The target was the sulfur reduction protein DsrE, or possibly a single domain of it, and the binder was a nanobody (VHH).

Target sequence: MNAAPGADSGVAGTADDRPPQVVLIESQGWCAPVDAGLRRDAVAQARAGRAVLMYLIEDACVLARPGSDAALDELRQAGGRLLVDRFSLEQRGLAGIPLAPGARVADMDELAELVVRPDIQVVWH

Starting nanobody: EVQLVESGGGLVQAGESLRLSCAASGSIAGANFMGWYRQPPGKQREGVAAILRSGTIAYAESVKGRFAISKANAKNTVYLQMNSLRPEDTAVYYCKVNIRGRDYWGQGTQVTVSS

Co-folded model of the target and the binder:
Amino acid sequence: MNAAPGADSGVAGTADDRPPQVVLIESQGWCAPVDAGLRRDAVAQARAGRAVLMYLIEDACVLARPGSDAALDELRQAGGRLLVDRFSLEQRGLAGIPLAPGARVADMDELAELVVRPDIQVVWH
Amino acid sequence: EVQLVESGGGLVQAGESLRLSCAASGSIAGANFMGWYRQPPGKQREGVAAILRSGTIAYAESVKGRFAISKANAKNTVYLQMNSLRPEDTAVYYCKVNIRGRDYWGQGTQVTVSS
Repeated sequence: MNAAPGADSGVAGTADDRPPQVVLIESQGWCAPVDAGLRRDAVAQARAGRAVLMYLIEDACVLARPGSDAALDELRQAGGRLLVDRFSLEQRGLAGIPLAPGARVADMDELAELVVRPDIQVVWH
Repeated sequence: EVQLVESGGGLVQAGESLRLSCAASGSIAGANFMGWYRQPPGKQREGVAAILRSGTIAYAESVKGRFAISKANAKNTVYLQMNSLRPEDTAVYYCKVNIRGRDYWGQGTQVTVSS
């Protein structure tokens, strides 16, 4: 399971269509004491060819703005996908904000469908 | 360290119901999600149902409309109500809880559905 056909398809900067192998959930924004370690791990895994999806919830939803976090820009460039939770945005008055290129708004139903799958590695911070 | 104990499995006839319980030995108040998974004879483990901390629920397509996951926070217990059971539901059923990014699994409970 180490092959990365999507990474070798010649599609630069485009989201990977494969089912994700790793889902990383980030719940804390810039002000948290936690550094960008989770986001850097996501980049490293995507560059190693794994299908990576990062899901932003709660206070981390602010990271979905363009240029807000360099590691998330690197993730997208490496083929990783970025989702931001609609409810989290609405709770914070951020519905309709501009999103980083390739990011999209998603619902918690989509996250639940991922965690019910036994073959996806889930890392939740 | 959290220990999970599943119960409620057994032998039933097709069309009958069972309710599985998963009791945690410690606090699961930080759990990101809880779920049920199953391993049919000779097959790989597959997902059945999951409930997120938010209350959002997902089911495997094969069980939608027949199974229901729920939880009782005061009892540190998650449940799986299984209705209209079919022989293909025969499996060892496992409970999982994710706390601070780490999965904890129960030992499993056998469900056998005869035709």

The site on DsrE took in helical residues from M108 to V116, the loop residues R117 and P118, and the terminal strand from V122 to H125, with I57 and E58 alongside. Numbering is sequential along each chain and follows no antibody scheme. All structures and binding effects described here were computed, and none was measured. Each variant was built on, and compared with, the best design up to that point, called the baseline.

With R53V, Y59R and N98W, the nanobody was predicted to bind far less readily. In the baseline, R53 in CDR2 formed a salt bridge with target E58, while Y59 only brushed target E113 and N98 in CDR3 grazed target V122 and W124. Valine could not have kept the salt bridge, but the variant had no reliable placement on the target, so the responsible mutation was unclear.

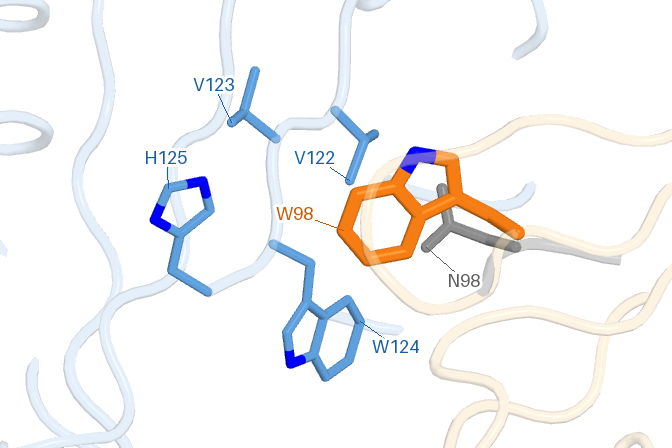
N98W laid onto the baseline's pose near target V122, V123, W124 and H125, with the old side chain gray, the new one orange and target residues blue. Throughout, dashed lines are the polar contacts of just the one model drawn; the description keeps to bonds found in a majority of the models.

The variant with L52D and G101L was a much weaker predicted binder than the baseline, and its pose was also unresolved. L52 in CDR2 had nestled against target L111, A112, V115 and W124, whereas G101 in CDR3 had hardly reached the terminal strand. Placing a carboxylate in that nonpolar patch was the likelier problem, since a charge is costly to take out of water.

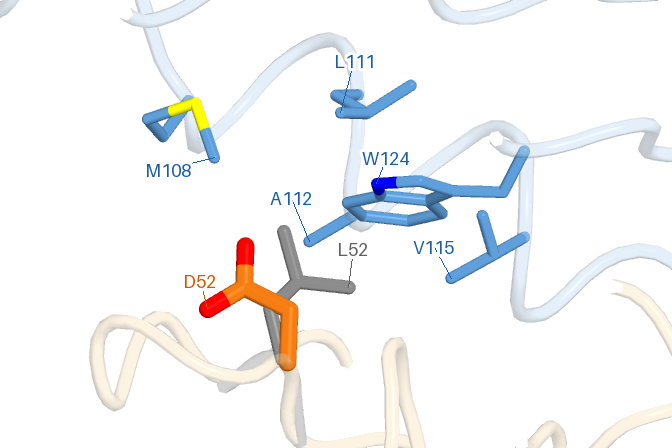
L52D laid onto the baseline's pose, with target M108, L111, A112, V115 and W124.

Introduced together, F33Y and S54N were a predicted improvement for binding. In CDR1, Y33 kept the phenylalanine's contacts with target V115 and W124 and also reached V122. N54, like the serine before it, only skimmed target M108. The longer reach of the aromatic side chain may explain the gain, although neither mutation was tested alone. Both were carried into the new baseline.

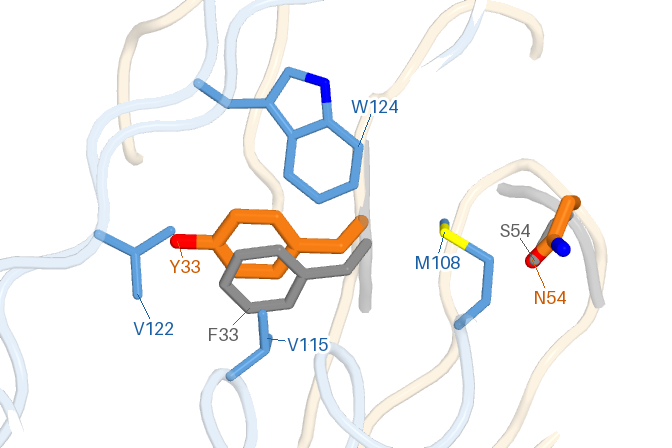
F33Y and S54N, with target M108, V115, V122 and W124.

In terms of predicted binding, T56Y with I57Y was a large step backward. In CDR2, T56 had rested against target M108 and D109, and the nanobody's I57 had lightly touched target A112. Two adjacent tyrosines may have been too bulky beside the helix, but no dependable pose emerged to confirm it.

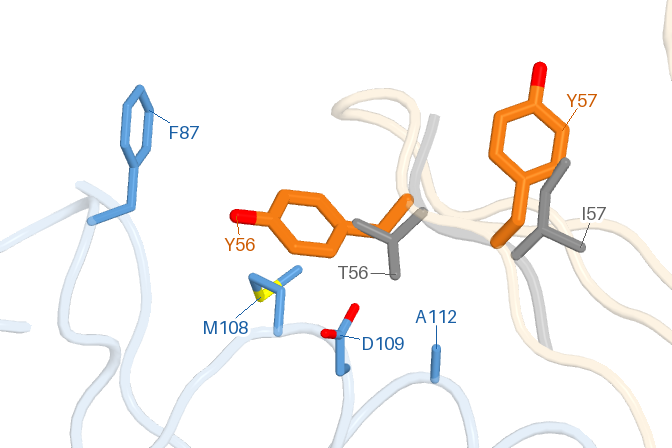
T56Y and I57Y, with target F87, M108, D109 and A112.

With A50N alone, the nanobody was expected to bind much less readily. The asparagine kept the alanine's contact with target V116 and added a hydrogen bond to the backbone of target A112, while nanobody K64 gained a salt bridge with target E113. These contacts did not explain the loss. Possibly a larger, polar amide cost more to bury against the helix than the new bonds returned.

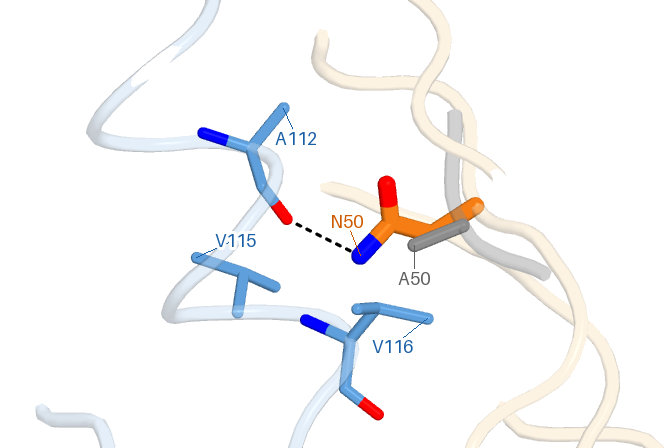
A50N, with target A112, V115 and V116.

Combining L52V, N54V and T56Y gave a far weaker predicted binder. The shorter V52 lost target L111 and picked up M108, V54 made no lasting contact, and Y56 kept target M108 but lost D109. Nanobody R53 gained contact with target W124. A poorer fit along the helix was a plausible cause, and T56Y had now appeared in two much weaker variants, though never by itself.

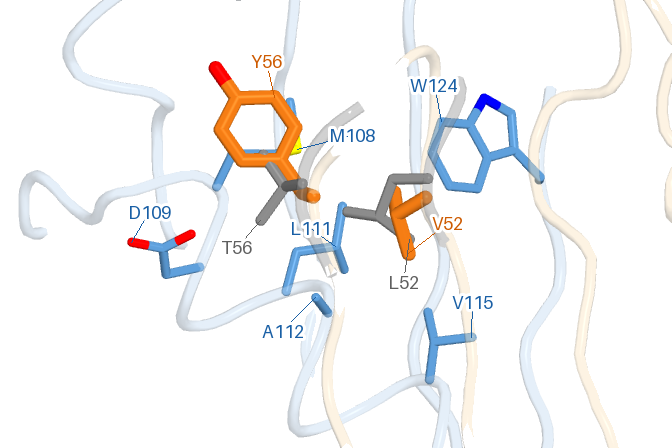
L52V and T56Y, with target M108, D109, L111, A112, V115 and W124.

Y59H was a neutral change for predicted binding. Histidine, like tyrosine, made only glancing contact with target E113, which suggested that this position at the edge of the interface contributed little. The baseline kept Y59.

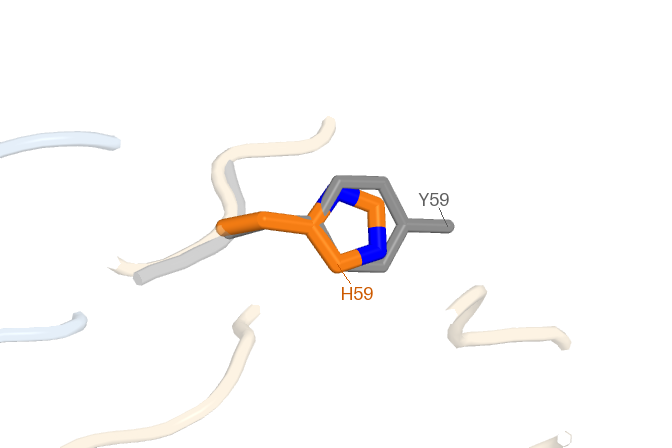
Y59H, with no target residue close enough to be drawn.

For predicted binding, Y33E with R53P was a step back from the baseline. E33 kept target W124 but lost V115 and V122, and P53 traded the salt bridge for contact with target M108 and W124. Framework residue Y37 lost its hydrogen bond to the backbone of target V115 and its contacts with V116 and P118. Elsewhere, nanobody G47 formed a backbone hydrogen bond with target V116, N54 met target F87, and N98 met target W124. The nanobody appeared to have shifted, perhaps because glutamate could not replace a ring against the valines.

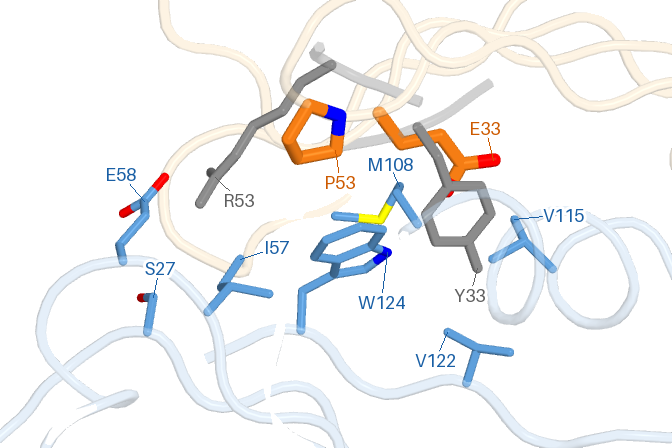
Y33E and R53P, with target S27, I57, E58, M108, V115, V122 and W124.

Carrying L52R, the nanobody was predicted to bind far less readily and could not be placed with confidence. This single mutation showed how sensitive position 52 was. The leucine's patch on target L111, A112, V115 and W124 probably had no room for a long, charged side chain, and the earlier aspartate variant suggested that the opposite charge suited it no better.

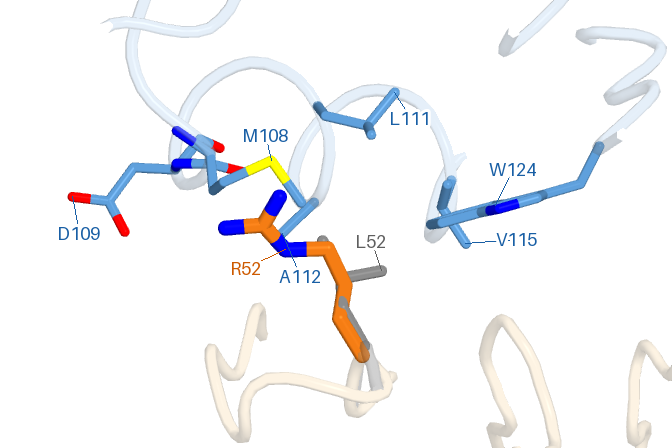
L52R laid onto the baseline's pose, with target M108, D109, L111, A112, V115 and W124.

The R53K variant was comparable to the baseline in predicted binding. Although still positively charged, lysine lost the salt bridge to target E58 and made no other persistent contact. The bridge therefore seemed to be worth little, as is common for ion pairs exposed to water. R53 stayed in the baseline.

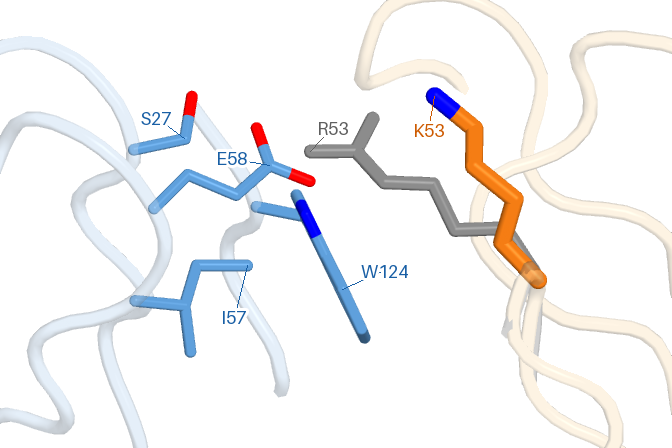
R53K, with target S27, I57, E58 and W124.

Introduced as a set, Y33Q, A50L and L52I were a major predicted setback. Q33 hydrogen-bonded to target W124 and lay against it, but gave up V115 and V122. L50 added target V115, I52 added target M108, and N98 settled against target W124. However, Y37 again lost its hold on target V115, V116 and P118. Both variants that had removed the ring at position 33 shared this loss, hinting that the ring helped seat the framework, though the extra bulk at position 50 could also have interfered.

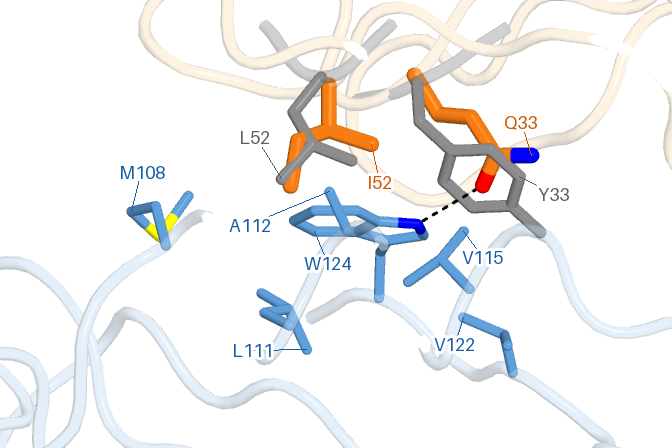
L52I and Y33Q, with target M108, L111, A112, V115, V122 and W124.

In binding terms, R53T with G101P was a predicted step backward. T53 lost the salt bridge and P101 lost the glycine's faint contact with target W124. Nanobody R100 reached target H125, but L52 came away from target W124. Since R53K had shed the bridge without penalty, the looser packing at position 52 or a proline constraining CDR3 seemed more likely explanations.

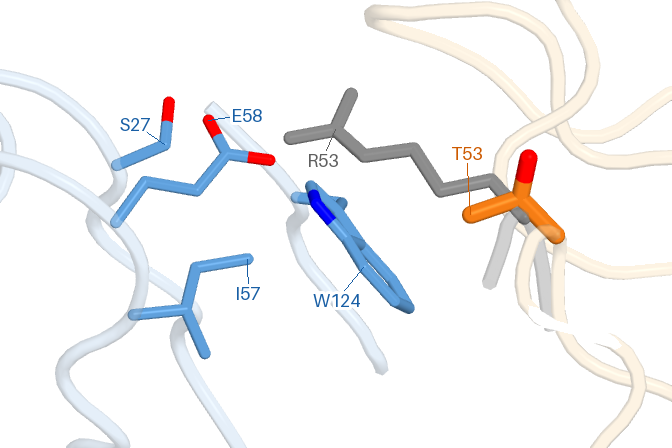
R53T, with target S27, I57, E58 and W124.

With N98Y, the nanobody was predicted to bind more readily. Asparagine had only grazed target W124, whereas tyrosine lay against V123 and W124 and hydrogen-bonded to the W124 backbone. An aromatic ring with a polar tip apparently suited this strand, which offered both nonpolar side chains and an available backbone group. The gain came even though L52 lost contact with target V115, and N98Y joined the baseline.

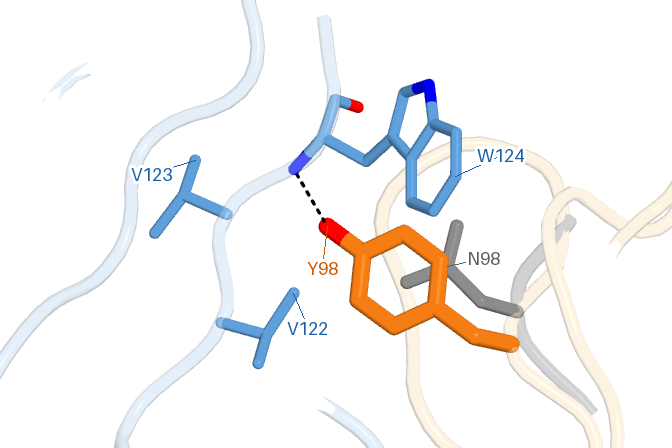
N98Y, with target V122, V123 and W124.

The variant with N32D, L52E and N54G was a far weaker predicted binder, with no trustworthy pose. N32 in CDR1 had leaned on target W124, L52 had sat among target M108, L111, A112 and W124, and N54 had been marginal. A charge at position 52 was again the main suspect, although D32 may have added to the cost by bringing another carboxylate to the tryptophan.

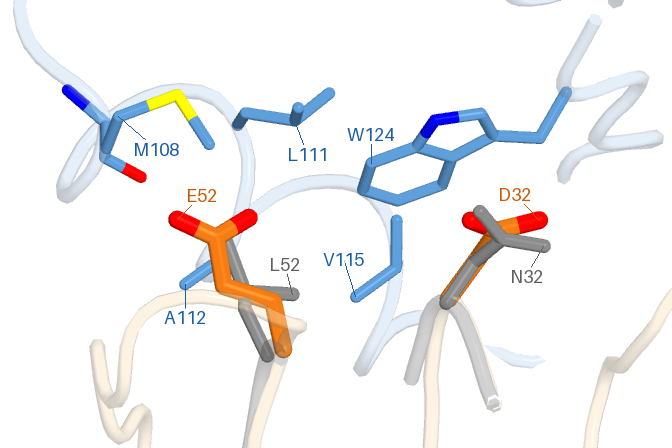
L52E and N32D laid onto the baseline's pose, with target M108, L111, A112, V115 and W124.

Together, Y59M, R100G and G101R were neutral for predicted binding. M59 lost the slight contact with target E113, and position 100 had no stable contact before or after. R101 reached target H125, which the glycine had not, and nanobody A58 gained target V116. These peripheral changes either mattered little or canceled out, and the baseline was unchanged.

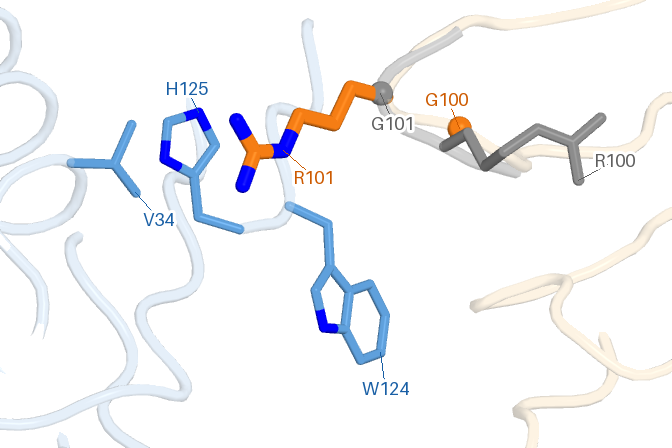
G101R and R100G, with target V34, W124 and H125.

In terms of predicted binding, R53Y, A58G and Y98N were a step down from the baseline. Y53 replaced the salt bridge with a hydrogen bond to target E58 and packed against target I57, E58, M108 and W124. Meanwhile, G58 gave up the alanine's packing against target A112 and E113, only brushing A112 and V116, and N98 surrendered the tyrosine's grip on the strand. Undoing the beneficial N98Y probably contributed, and could have masked any benefit from Y53.

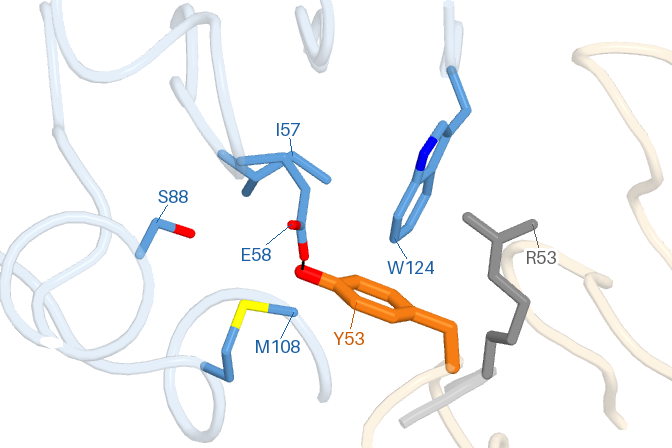
R53Y, with target I57, E58, S88, M108 and W124.

With R53Y, I57E and G101R, the nanobody was predicted to bind more readily. Y53 again covered target I57, E58, M108 and W124 and hydrogen-bonded to E58, this time with A58 and Y98 in place. The nanobody's E57 touched target A112 as lightly as the isoleucine had, and R101 reached target H125. Because G101R had already appeared in a neutral variant, the broad packing of Y53 was the most plausible source of the gain, though it was never isolated. All three mutations entered the baseline.

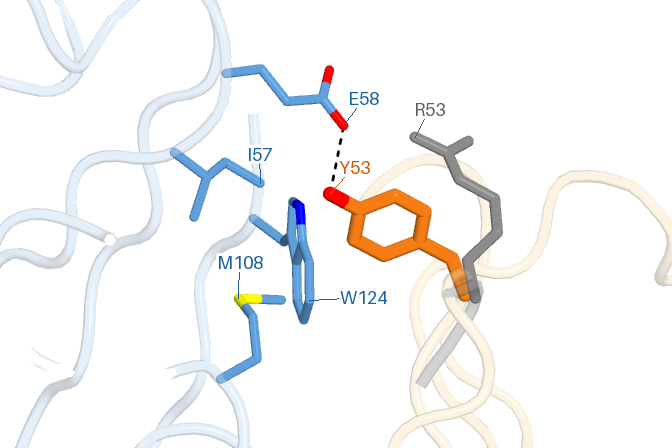
R53Y, with target I57, E58, M108 and W124.

The variant with N32F, Y33L and Y98L was a much weaker predicted binder. F32 extended beyond target W124 to I25, I57 and L111, and N54 gained target M108. However, L33 retained only target V115, and L98 kept target W124 but lost V122 and the backbone hydrogen bond. L52 and Y53 both came off target W124, and A50 left target V116. The phenylalanine may have displaced its neighbors around the tryptophan, while the leucines lacked the reach and hydroxyl of the tyrosines.

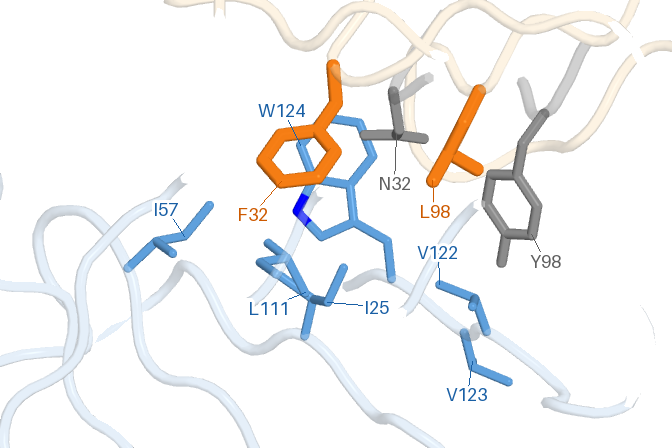
N32F and Y98L, with target I25, I57, L111, V122, V123 and W124.

The best design overall carried F33Y, R53Y, S54N, I57E, N98Y and G101R. It had a confidently modeled interface and was predicted to bind far better than the starting nanobody.

Final nanobody: EVQLVESGGGLVQAGESLRLSCAASGSIAGANYMGWYRQPPGKQREGVAAILYNGTEAYAESVKGRFAISKANAKNTVYLQMNSLRPEDTAVYYCKVYIRRRDYWGQGTQVTVSS

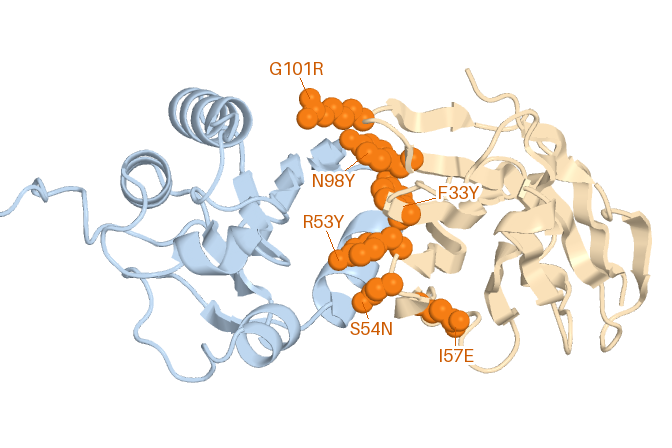
The whole final complex, with the target pale blue, the nanobody pale orange and the side chains that differ from the start as orange spheres.

The predictions favored a binder that surrounded target W124 and covered the neighboring nonpolar helix face. Nanobody N32, Y33, L52, Y53 and Y98 all met that tryptophan. Tyrosine was favored at position 33 to span target V115 and V122, at 98 to pack along the strand and bond to its backbone, and probably at 53 to cover target I57 and M108 while bonding to E58. Only the gain at 98 was shown by a single mutation.

Along the helix, the predictions favored leucine at nanobody position 52 and the compact side chains of A50, T56 and A58, with framework Y37 holding the backbone of target V115. Position 59 was tolerant, positions 100 and 101 showed no clear benefit from any one side chain, and the salt bridge to target E58 was dispensable. The changes to avoid were a charge at 52 and a larger polar residue at 50, and, on evidence from combined mutations, bulk at 56 or loss of the ring at 33. Extra contacts did not reliably improve predicted binding, especially when existing packing around target W124 or V116 was given up.